# Mutating an antibody against a ribosome hibernation promoting factor

The target was the ribosome hibernation promoting factor of a candidate division KSB1 bacterium.

Target sequence: MRISFTARHFKPSDRLKEYATSEVARLKKYYDDFLDVEIILDYVRQSQLAELVVKVYGQSLAVEEQSEDMYKSINLAVGKLERKLLKYKEKMRQFEKERIVENIETESEIE

Starting antibody Fv, numbered sequentially along each chain: VH: QVQLVQSGAEVKKPGASVKVSCKASGYTFTSAYMHWVRQAPGQGLEWIGEFLAKVGRANYNEKFKSKATMTVDTSTNTAYMELSSLRSEDTAVYYCASEIYDEEDYYSYYWGQGTLVTVSS VL: DIQMTQSPSSLSASVGDRVTITCSASSSVSFLYWYQQKPGKAPKLLIYDASNLQSGVPSRFSGSGSGTDYTFTISSLQPEDIATYYCQQDNHRTATFGQGTKVEIK

Computed backbone of the complex, before any changes:
């Protein structure tokens, strides 16, 4: 798992970076070595925004959450991303079962 | 230091396209938002959009969504902006600018030198 | 879209004069910046988040305001301050410049 961190419009504390990184790191149990996660934190008027963008097997998905507290926004975004990753993992397992049953040559995904 | 070096001036005919480059150095290219801004002769600044290389995502000013395409090449730390279906009103200096956080300033923009694109019949 | 209106569009003042430029937004903005642009040069950021002076920018430059109304001030105009000044708003995933204010010396 590779995790990257971007803060817009504010200087993040080391504690905030460590919190965000550790919360995202809990997601590695869904995908072993292929999960790239971009953490983007920002302020939008009165709200604190956390966005997570994941690239896995050439697919990209994103979630975002806003609240009055950045730690809360991160926690909510990680939970939302977790649910999406579970759905993607099941979708990919079903696709591979259908390819094997049809006895078709394996097609490579980019990445 | 941060340096943004843009490609040279271009002269194009109406209906052509042009691709302006912006080579970045002195910072982590993929972690910073790259902005594109234009300025027609004697006119003010217009924001075209922003791009974050890490996620491959562009946010465009609505005025430019059908005109401009922003891309990057992370192997060369170079940003590109392609303008399509050029018209005389697209004659301008085009700037890249990188949104960077450094220790001395809380929030900074570093600008390229500009690229003049002239569209004439 | 947030529209930014600067006033005045141009001004002429003497060295040592106090110069004031205003910037009005069509709705409340998240972040407001002030730029200086000299002829033939790229813009230079002077003030971020309405009132914070960039490193190396002279203390005669200042900014204030919140919500929709912002002010940029040069307390004592110097010859090297001849330029066009722009405000810029930054809202989530969008940005807008004011039309600019050209400052000249009498």
């Amino acid at each position: 798992m590779r995790i990257s961190f971007t803060a817009r419009h504010f200087k993040p504390s080391d504690r905030l970076k460590e919190y965000a990184t550790s919360e995202v790191a809990r997601l590695k149990k869904y995908y072993d070595d292929f999960l790239d996660v971009e953490i983007i934190l920002d302020y939008v008027r009165q709200s604190q925004l956390a966005e997570l963008v994941v690239k896995v097997y050439g697919q990209s998905l994103a979630v975002e959450e806003q609240s009055e507290d950045m730690y809360k926004s991160i926690n909510l975004a990680v939970g939302k991303l977790e649910r999406k990753l579970l759905k993607y993992k099941e979708k990919m397992r079903q696709f591979e079962k259908e390819r094997i049953v049809e006895n078709i040559e394996t097609e490579s995904e980019i990445e | 230091q941060v340096q943004l070096v843009q490609s040279g001036a271009e002269v194009k005919k109406p209906g052509a396209s042009v691709k302006v480059s912006c080579k970045a150095s002195g910072y982590t290219f993929t972690s910073a938002y790259m902005h594109w801004v234009r300025q027609a002769p004697g006119q003010g600044l217009e924001w075209i959009g922003e791009f974050l290389a890490k996620v491959g995502r562009a946010n465009y000013n609505e005025k430019f969504k059908s005109k401009a395409t922003m891309t990057v090449d992370t192997s060369t730390n170079t940003a590109y902006m392609e303008l399509s279906s050029l018209r005389s009103e697209d004659t301008a200096v085009y700037y890249c600018a990188s949104e960077i956080y450094d220790e001395e300033d809380y929030y900074s923009y570093y600008w390229g030198q500009g690229t003049l694109v002239t569209v004439s019949s | 879209d947030i529209q930014m209106t600067q006033s005045p569009s141009s001004l002429s003042a003497s060295v040592g004069d106090r110069v004031t430029i205003t910037c009005s937004a069509s709705s409340s903005v998240s972040f407001l910046y002030w730029y200086q642009q000299k002829p033939g040069k790229a813009p230079k950021l002077l003030i971020y988040d309405a009132s914070n002076l960039q490193s190396g920018v002279p203390s005669r430059f200042s900014g204030s305001g919140s919500g929709t109304d912002y002010t940029f001030t040069i307390s004592s105009l110097q010859p090297e301050d001849i330029a066009t000044y722009y405000c810029q708003q930054d809202n989530h995933r969008t940005a807008t410049f004011g039309q600019g204010t050209k400052v000249e010396i009498k």

All structures and binding effects described here were predicted by computer, and none was measured in a laboratory.

## Round 1: light-chain S30W/F31L

With S30W/F31L in CDR-L1, predicted binding was weaker than for the starting design. Light-chain Ser30 had hydrogen-bonded to the backbone of target Arg45, while Phe31 lay against target His9 and Tyr43. The variant could not be placed reliably, but a bulky tryptophan may have crowded the Arg45 loop.

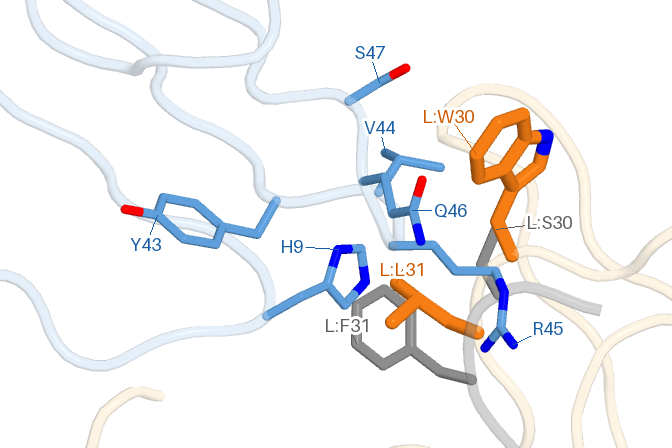
Light-chain S30W/F31L near target His9, Tyr43 and Arg45, with old side chains gray, new ones orange and target residues blue. In every panel, a dashed line is a polar contact in that particular model; the text counts only contacts that most of the models share.

## Round 2: light-chain S30G/F31L

S30G/F31L strengthened predicted binding and became the incumbent. Light-chain Gly30 gave up the serine's hydrogen bond and only grazed target Arg45. Leu31 kept the contact with target His9 and exchanged Tyr43 for Val44, a natural aliphatic partner. Only position 30 differed from round 1, so glycine suited it better than tryptophan, probably by taking less room.

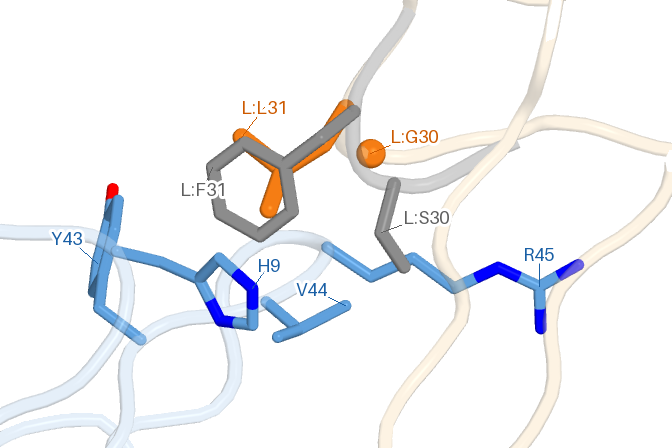
Light-chain S30G/F31L beside target His9, Tyr43, Val44 and Arg45.

## Round 3: heavy-chain K54H, light-chain N91Q

Heavy-chain K54H with light-chain N91Q made predicted binding much weaker. Lys54 in CDR-H2 had hydrogen-bonded to target Ser4 and rested against Glu38; Asn91 in CDR-L3 had hydrogen-bonded to target Arg45. No dependable model emerged. Histidine lacks lysine's reach and steady charge, and the longer glutamine could have misplaced its amide.

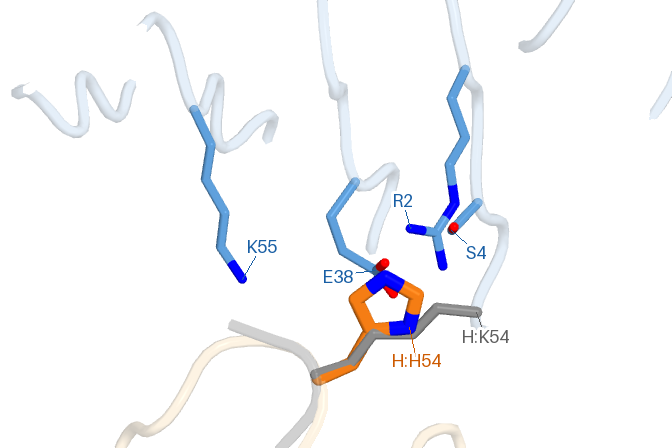
Heavy-chain K54H near target Ser4 and Glu38.

## Round 4: heavy-chain Y33M/E50P

Y33M/E50P gave far weaker predicted binding. Both original residues had held target Arg8, Tyr33 in CDR-H1 by packing and Glu50 in CDR-H2 by a salt bridge. The variant's position was uncertain, but losing a ring and a negative charge plausibly left the arginine unsupported. Proline may also have distorted the antibody backbone.

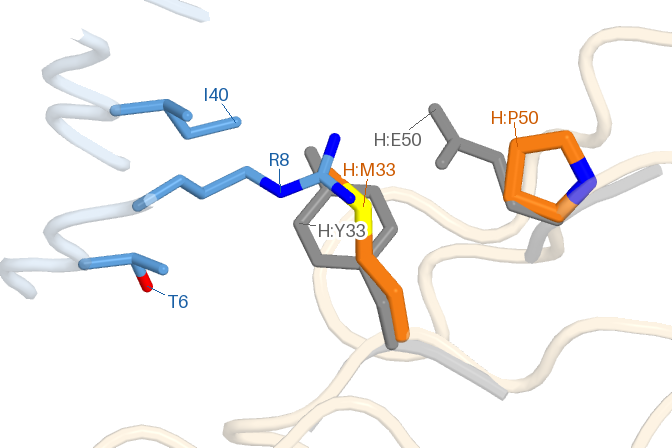
Heavy-chain Y33M/E50P near target Arg8, overlaid on the incumbent's pose.

## Round 5: heavy-chain Y107F, light-chain G30S/R93I

After heavy-chain Y107F and light-chain G30S/R93I, predicted binding fell sharply. Tyr107 in CDR-H3 had leaned on target His9, Gly30 had brushed Arg45, and Arg93 in CDR-L3 had formed salt bridges with target Glu51 and Glu64. Isoleucine cannot pair with those acids, making it the likeliest cause, although the mutations came together and yielded no trustworthy structure.

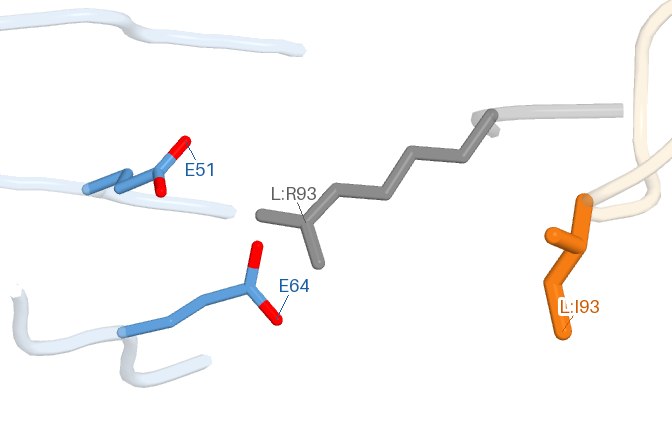
Light-chain R93I near target Glu51 and Glu64, overlaid on the incumbent's pose.

## Round 6: heavy-chain Y106F, light-chain S27D

Heavy-chain Y106F plus light-chain S27D weakened predicted binding. Tyr106 in CDR-H3 had lain along target Phe10, Lys11 and Pro12, hydrogen-bonding to the backbone of the first two. Ser27 in CDR-L1 had hydrogen-bonded to target Arg45. The new contacts were unresolved, but losing the tyrosine hydroxyl may have outweighed any attraction between aspartate and Arg45.

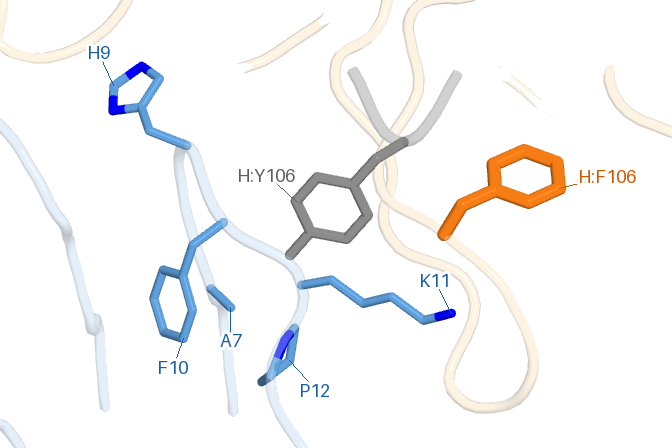
Heavy-chain Y106F beside target Phe10, Lys11 and Pro12.

## Round 7: heavy-chain S31T, light-chain L31F

Combining heavy-chain S31T with light-chain L31F also left predicted binding weaker. The threonine in CDR-H1 gained a backbone hydrogen bond to target Thr6, which serine had scarcely reached. However, light-chain Phe31 kept target His9 without leucine's Val44 contact, and light-chain His92 lost a hydrogen bond to target Glu64. These losses apparently exceeded the gain.

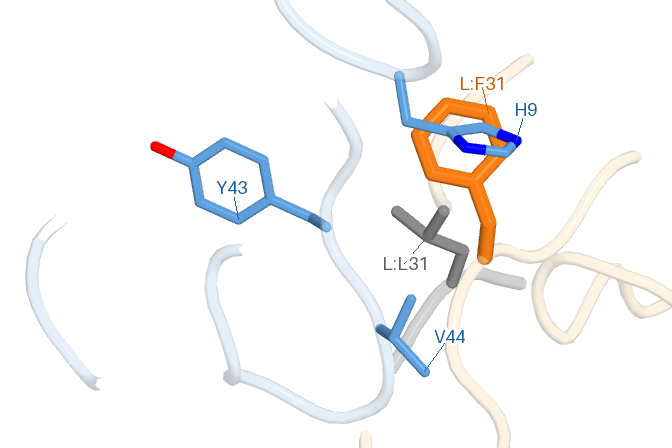
Light-chain L31F near target His9, Tyr43 and Val44.

## Round 8: heavy-chain E99D, light-chain S28D

For heavy-chain E99D with light-chain S28D, predicted binding was much weaker. Glu99 in CDR-H3 had formed a salt bridge with target Arg8, and Ser28 in CDR-L1 a backbone hydrogen bond with target Arg45. Aspartate keeps glutamate's charge but is one carbon shorter, so it may have fallen short of Arg8. No reliable model was available to check this.

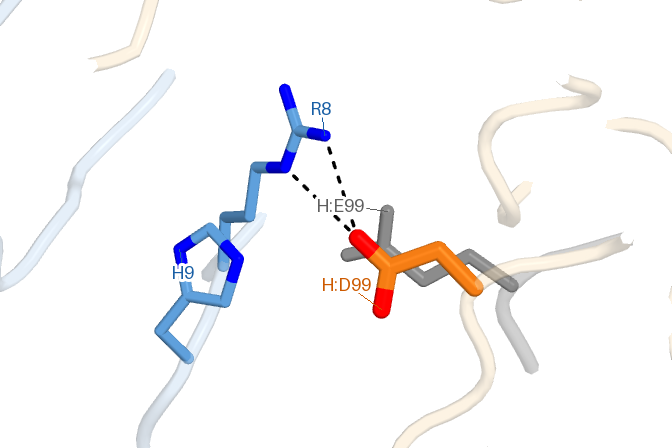
Heavy-chain E99D beside target Arg8 and His9.

## Round 9: heavy-chain Y101F, light-chain S28A/D90M

Heavy-chain Y101F with light-chain S28A/D90M produced stronger predicted binding, and all three were carried forward. Phe101 in CDR-H3 settled against target Lys11, where the incumbent's tyrosine had made no lasting contact. Ala28 lost the backbone bond to target Arg45, and Met90 in CDR-L3 traded a hydrogen bond to target His9 for glancing contacts with Arg8, His9 and Val44.

Elsewhere, heavy-chain Lys54 bonded to target Thr6, Val55 reached Ile40 and Glu99 pressed against Arg8, while light-chain His92 lost its bond to target Glu64. Better overall packing may explain the gain, which cannot be credited to one mutation.

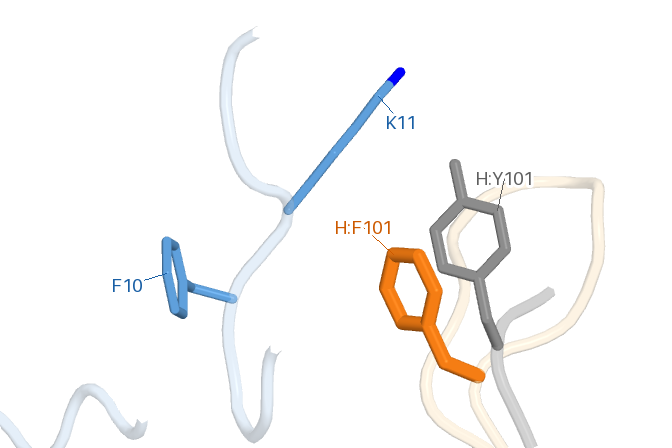
Heavy-chain Y101F beside target Phe10 and Lys11.

## Round 10: heavy-chain E99M, light-chain R93I

Heavy-chain E99M and light-chain R93I together weakened predicted binding greatly. Glu99 had paired with target Arg8 and hydrogen-bonded to His9, while Arg93 had bridged target Glu51 and Glu64. The complex could not be modelled convincingly, but these hydrophobic replacements probably left the target's charges without partners.

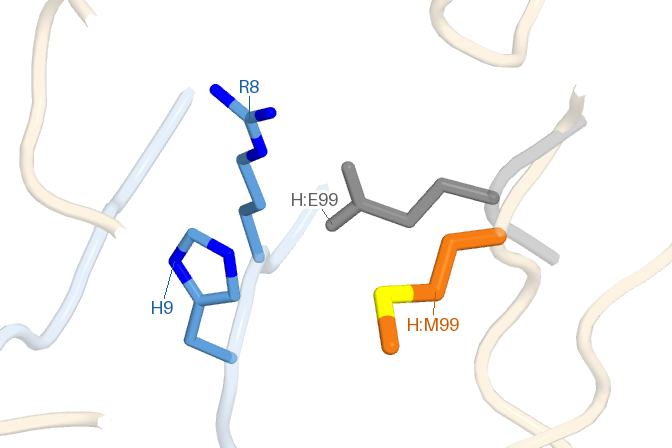
Heavy-chain E99M near target Arg8 and His9, overlaid on the incumbent's pose.

## Round 11: light-chain G30V/H92E

G30V/H92E left predicted binding far weaker. Gly30 had by now formed a backbone hydrogen bond to target Arg45. His92 in CDR-L3 had nestled among target Asp42, Val44, Ser47 and Leu49, hydrogen-bonding to Asp42 and Ser47. The variant's placement was doubtful. Glutamate would likely repel Asp42, and branched valine may have crowded the loop.

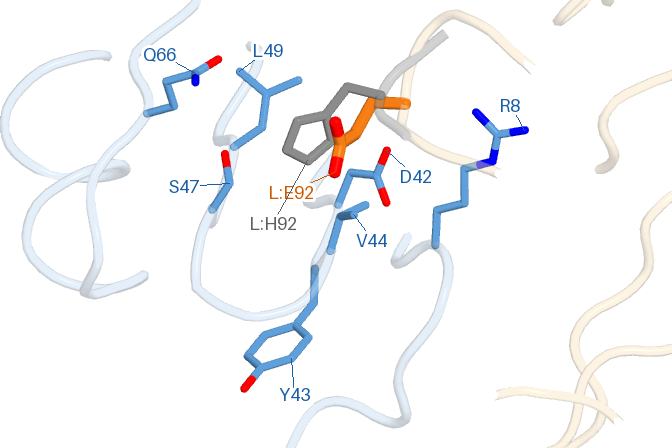
Light-chain H92E among target Asp42, Val44, Ser47 and Leu49, overlaid on the incumbent's pose.

## Round 12: heavy-chain Y107R, light-chain L31D

Heavy-chain Y107R with light-chain L31D reduced predicted binding strength. Arg107 preserved tyrosine's packing and hydrogen bond with target His9, but Asp31 only skimmed His9, Val44 and Arg45, suggesting a poor substitute for leucine's nonpolar surface. Heavy-chain Phe101 also shifted from target Lys11 to Thr6. Gains elsewhere, including a salt bridge from heavy-chain Glu103 to target Lys17, did not compensate.

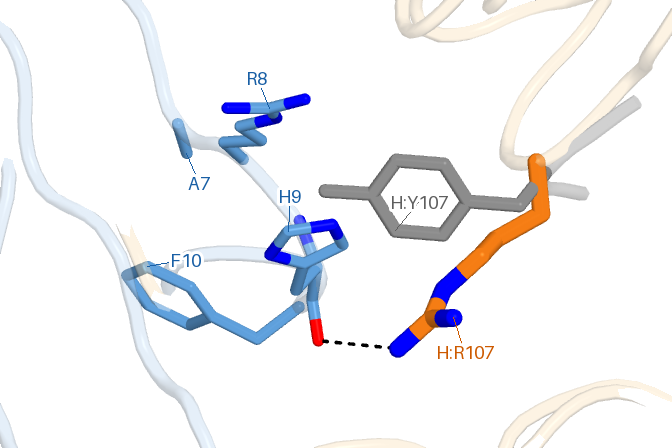
Heavy-chain Y107R beside target Arg8 and His9.

## Round 13: heavy-chain F101Y, light-chain L31F

Two reversions, heavy-chain F101Y and light-chain L31F, gave weaker predicted binding. Tyr101 retained the contact with target Lys11, whereas Phe31 again touched target His9 but missed Val44. Heavy-chain Glu99 lost its packing against target Arg8, although light-chain His92 gained a backbone bond there. The result resembled round 7, though neither round isolated L31F.

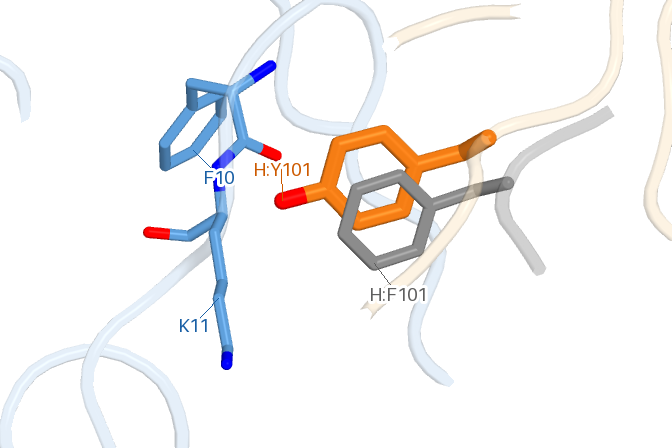
Heavy-chain F101Y beside target Phe10 and Lys11.

## Round 14: heavy-chain K54Y/Y107D

With K54Y/Y107D, predicted binding dropped steeply. Lys54 had hydrogen-bonded to target Thr6 and lain against Glu38, while Tyr107 had covered target His9 and bonded to its backbone. No credible pose resulted. As in round 3, a ring had replaced a flexible, positive side chain beside an acid, which may have contributed.

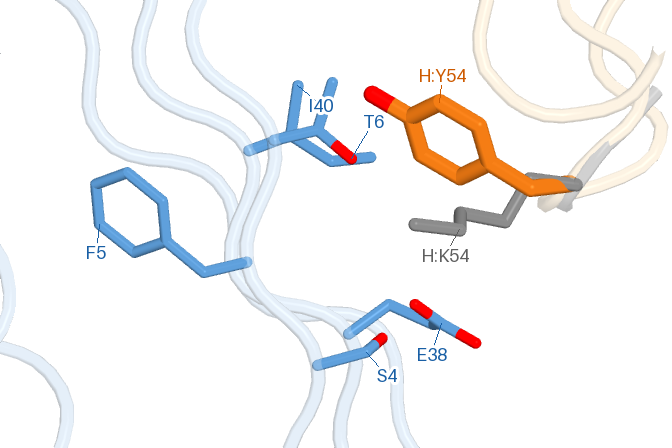
Heavy-chain K54Y near target Thr6 and Glu38, overlaid on the incumbent's pose.

## Round 15: heavy-chain F101Y/Y107E, light-chain L31Y

Heavy-chain F101Y/Y107E with light-chain L31Y left predicted binding essentially unchanged, and the incumbent stayed. Glu107 nearly lost touch with target His9, Tyr31 kept His9 but missed Val44, and heavy-chain Glu99 lost its bond to His9. However, Tyr101 moved from target Lys11 to Arg8 and bonded to the His9 backbone, while light-chain Tyr33 and Met90 also engaged His9. These new partners seemingly offset the losses.

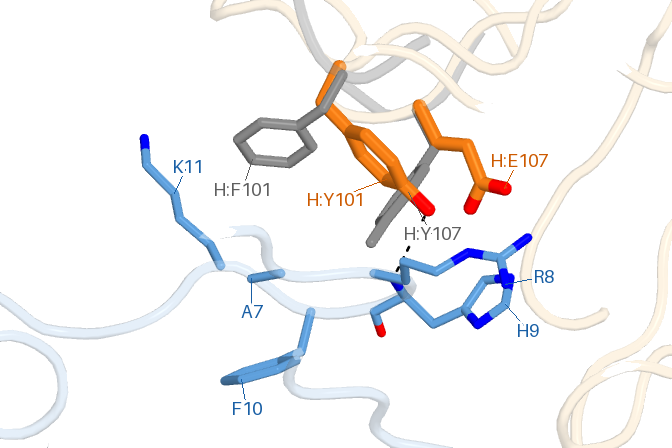
Heavy-chain F101Y/Y107E near target Arg8, His9 and Lys11.

## Round 16: heavy-chain V55L/Y107A/Y109L

V55L/Y107A/Y109L weakened predicted binding. In CDR-H2, Val55 had touched target Glu38, Ile40 and Val53; leucine lost Ile40 but added a backbone bond to target Lys55. Ala107 still touched target His9 without tyrosine's hydrogen bond, and heavy-chain Glu99 lost its own bond to His9. Position 109 in CDR-H3 had no stable target contact either way. The looser hold on Ile40 and His9 was a plausible cause.

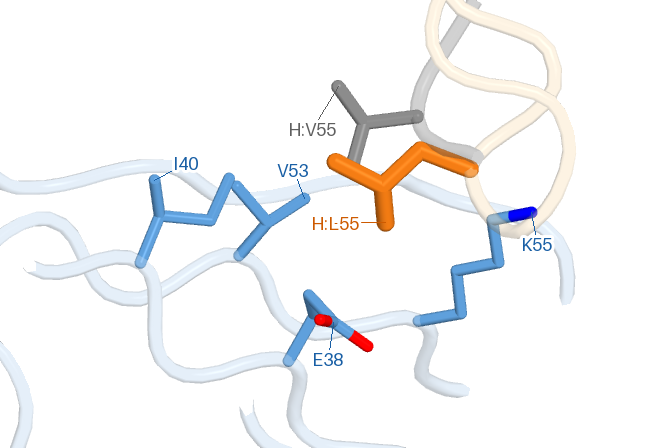
Heavy-chain V55L near target Glu38, Ile40, Val53 and Lys55.

## Round 17: heavy-chain L52F/V55I

L52F/V55I in CDR-H2 made predicted binding stronger and replaced the incumbent. Leu52 had only grazed target Ile40, whereas phenylalanine lay against both Thr6 and Ile40. Ile55, branched near the backbone like valine, kept target Glu38, Ile40 and Val53. Together they probably covered these strands more fully, although heavy-chain Glu99 lost its packing against target Arg8.

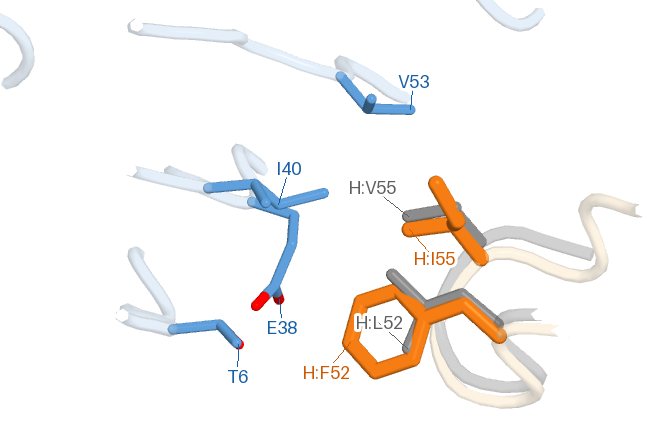
Heavy-chain L52F/V55I beside target Thr6, Glu38, Ile40 and Val53.

## The final design and what the target wants

The best design carried heavy-chain L52F/V55I/Y101F and light-chain S28A/S30G/F31L/D90M. Its predicted binding was far stronger than the starting design's, with moderate confidence in the modelled interface.

Final sequence: VH: QVQLVQSGAEVKKPGASVKVSCKASGYTFTSAYMHWVRQAPGQGLEWIGEFFAKIGRANYNEKFKSKATMTVDTSTNTAYMELSSLRSEDTAVYYCASEIFDEEDYYSYYWGQGTLVTVSS VL: DIQMTQSPSSLSASVGDRVTITCSASSAVGLLYWYQQKPGKAPKLLIYDASNLQSGVPSRFSGSGSGTDYTFTISSLQPEDIATYYCQQMNHRTATFGQGTKVEIK

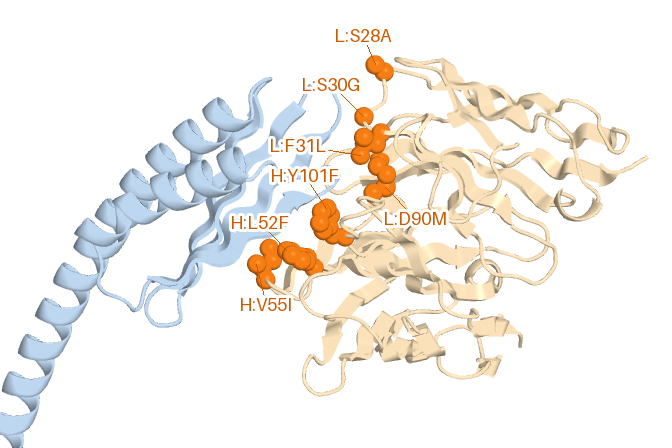
The final complex, with the target pale blue, the antibody pale orange and mutated side chains as orange spheres.

The predictions favored keeping the charged framework of contacts. Target Arg8 was held by heavy-chain Glu50, Glu99 and Tyr33. Heavy-chain Lys54 paired with target Glu38, heavy-chain Arg57 with Glu51, and light-chain Arg93 with Glu51 and Glu64. Light-chain His92 supplied hydrogen bonds to target Asp42 and Ser47.

Around these, the models favored well-fitted nonpolar surface: heavy-chain Phe52 and Ile55 over target Ile40, light-chain Leu31 against His9 and Val44, and heavy-chain Tyr106 and Tyr107 along the Arg8 to Lys11 stretch, though positions 31 and 107 tolerated change when other contacts compensated. Since mutations came in groups, individual effects remained inferences, but the predictions argued against shortening or neutralizing salt-bridge partners, placing an acid beside target Asp42, and adding bulk at light-chain position 30.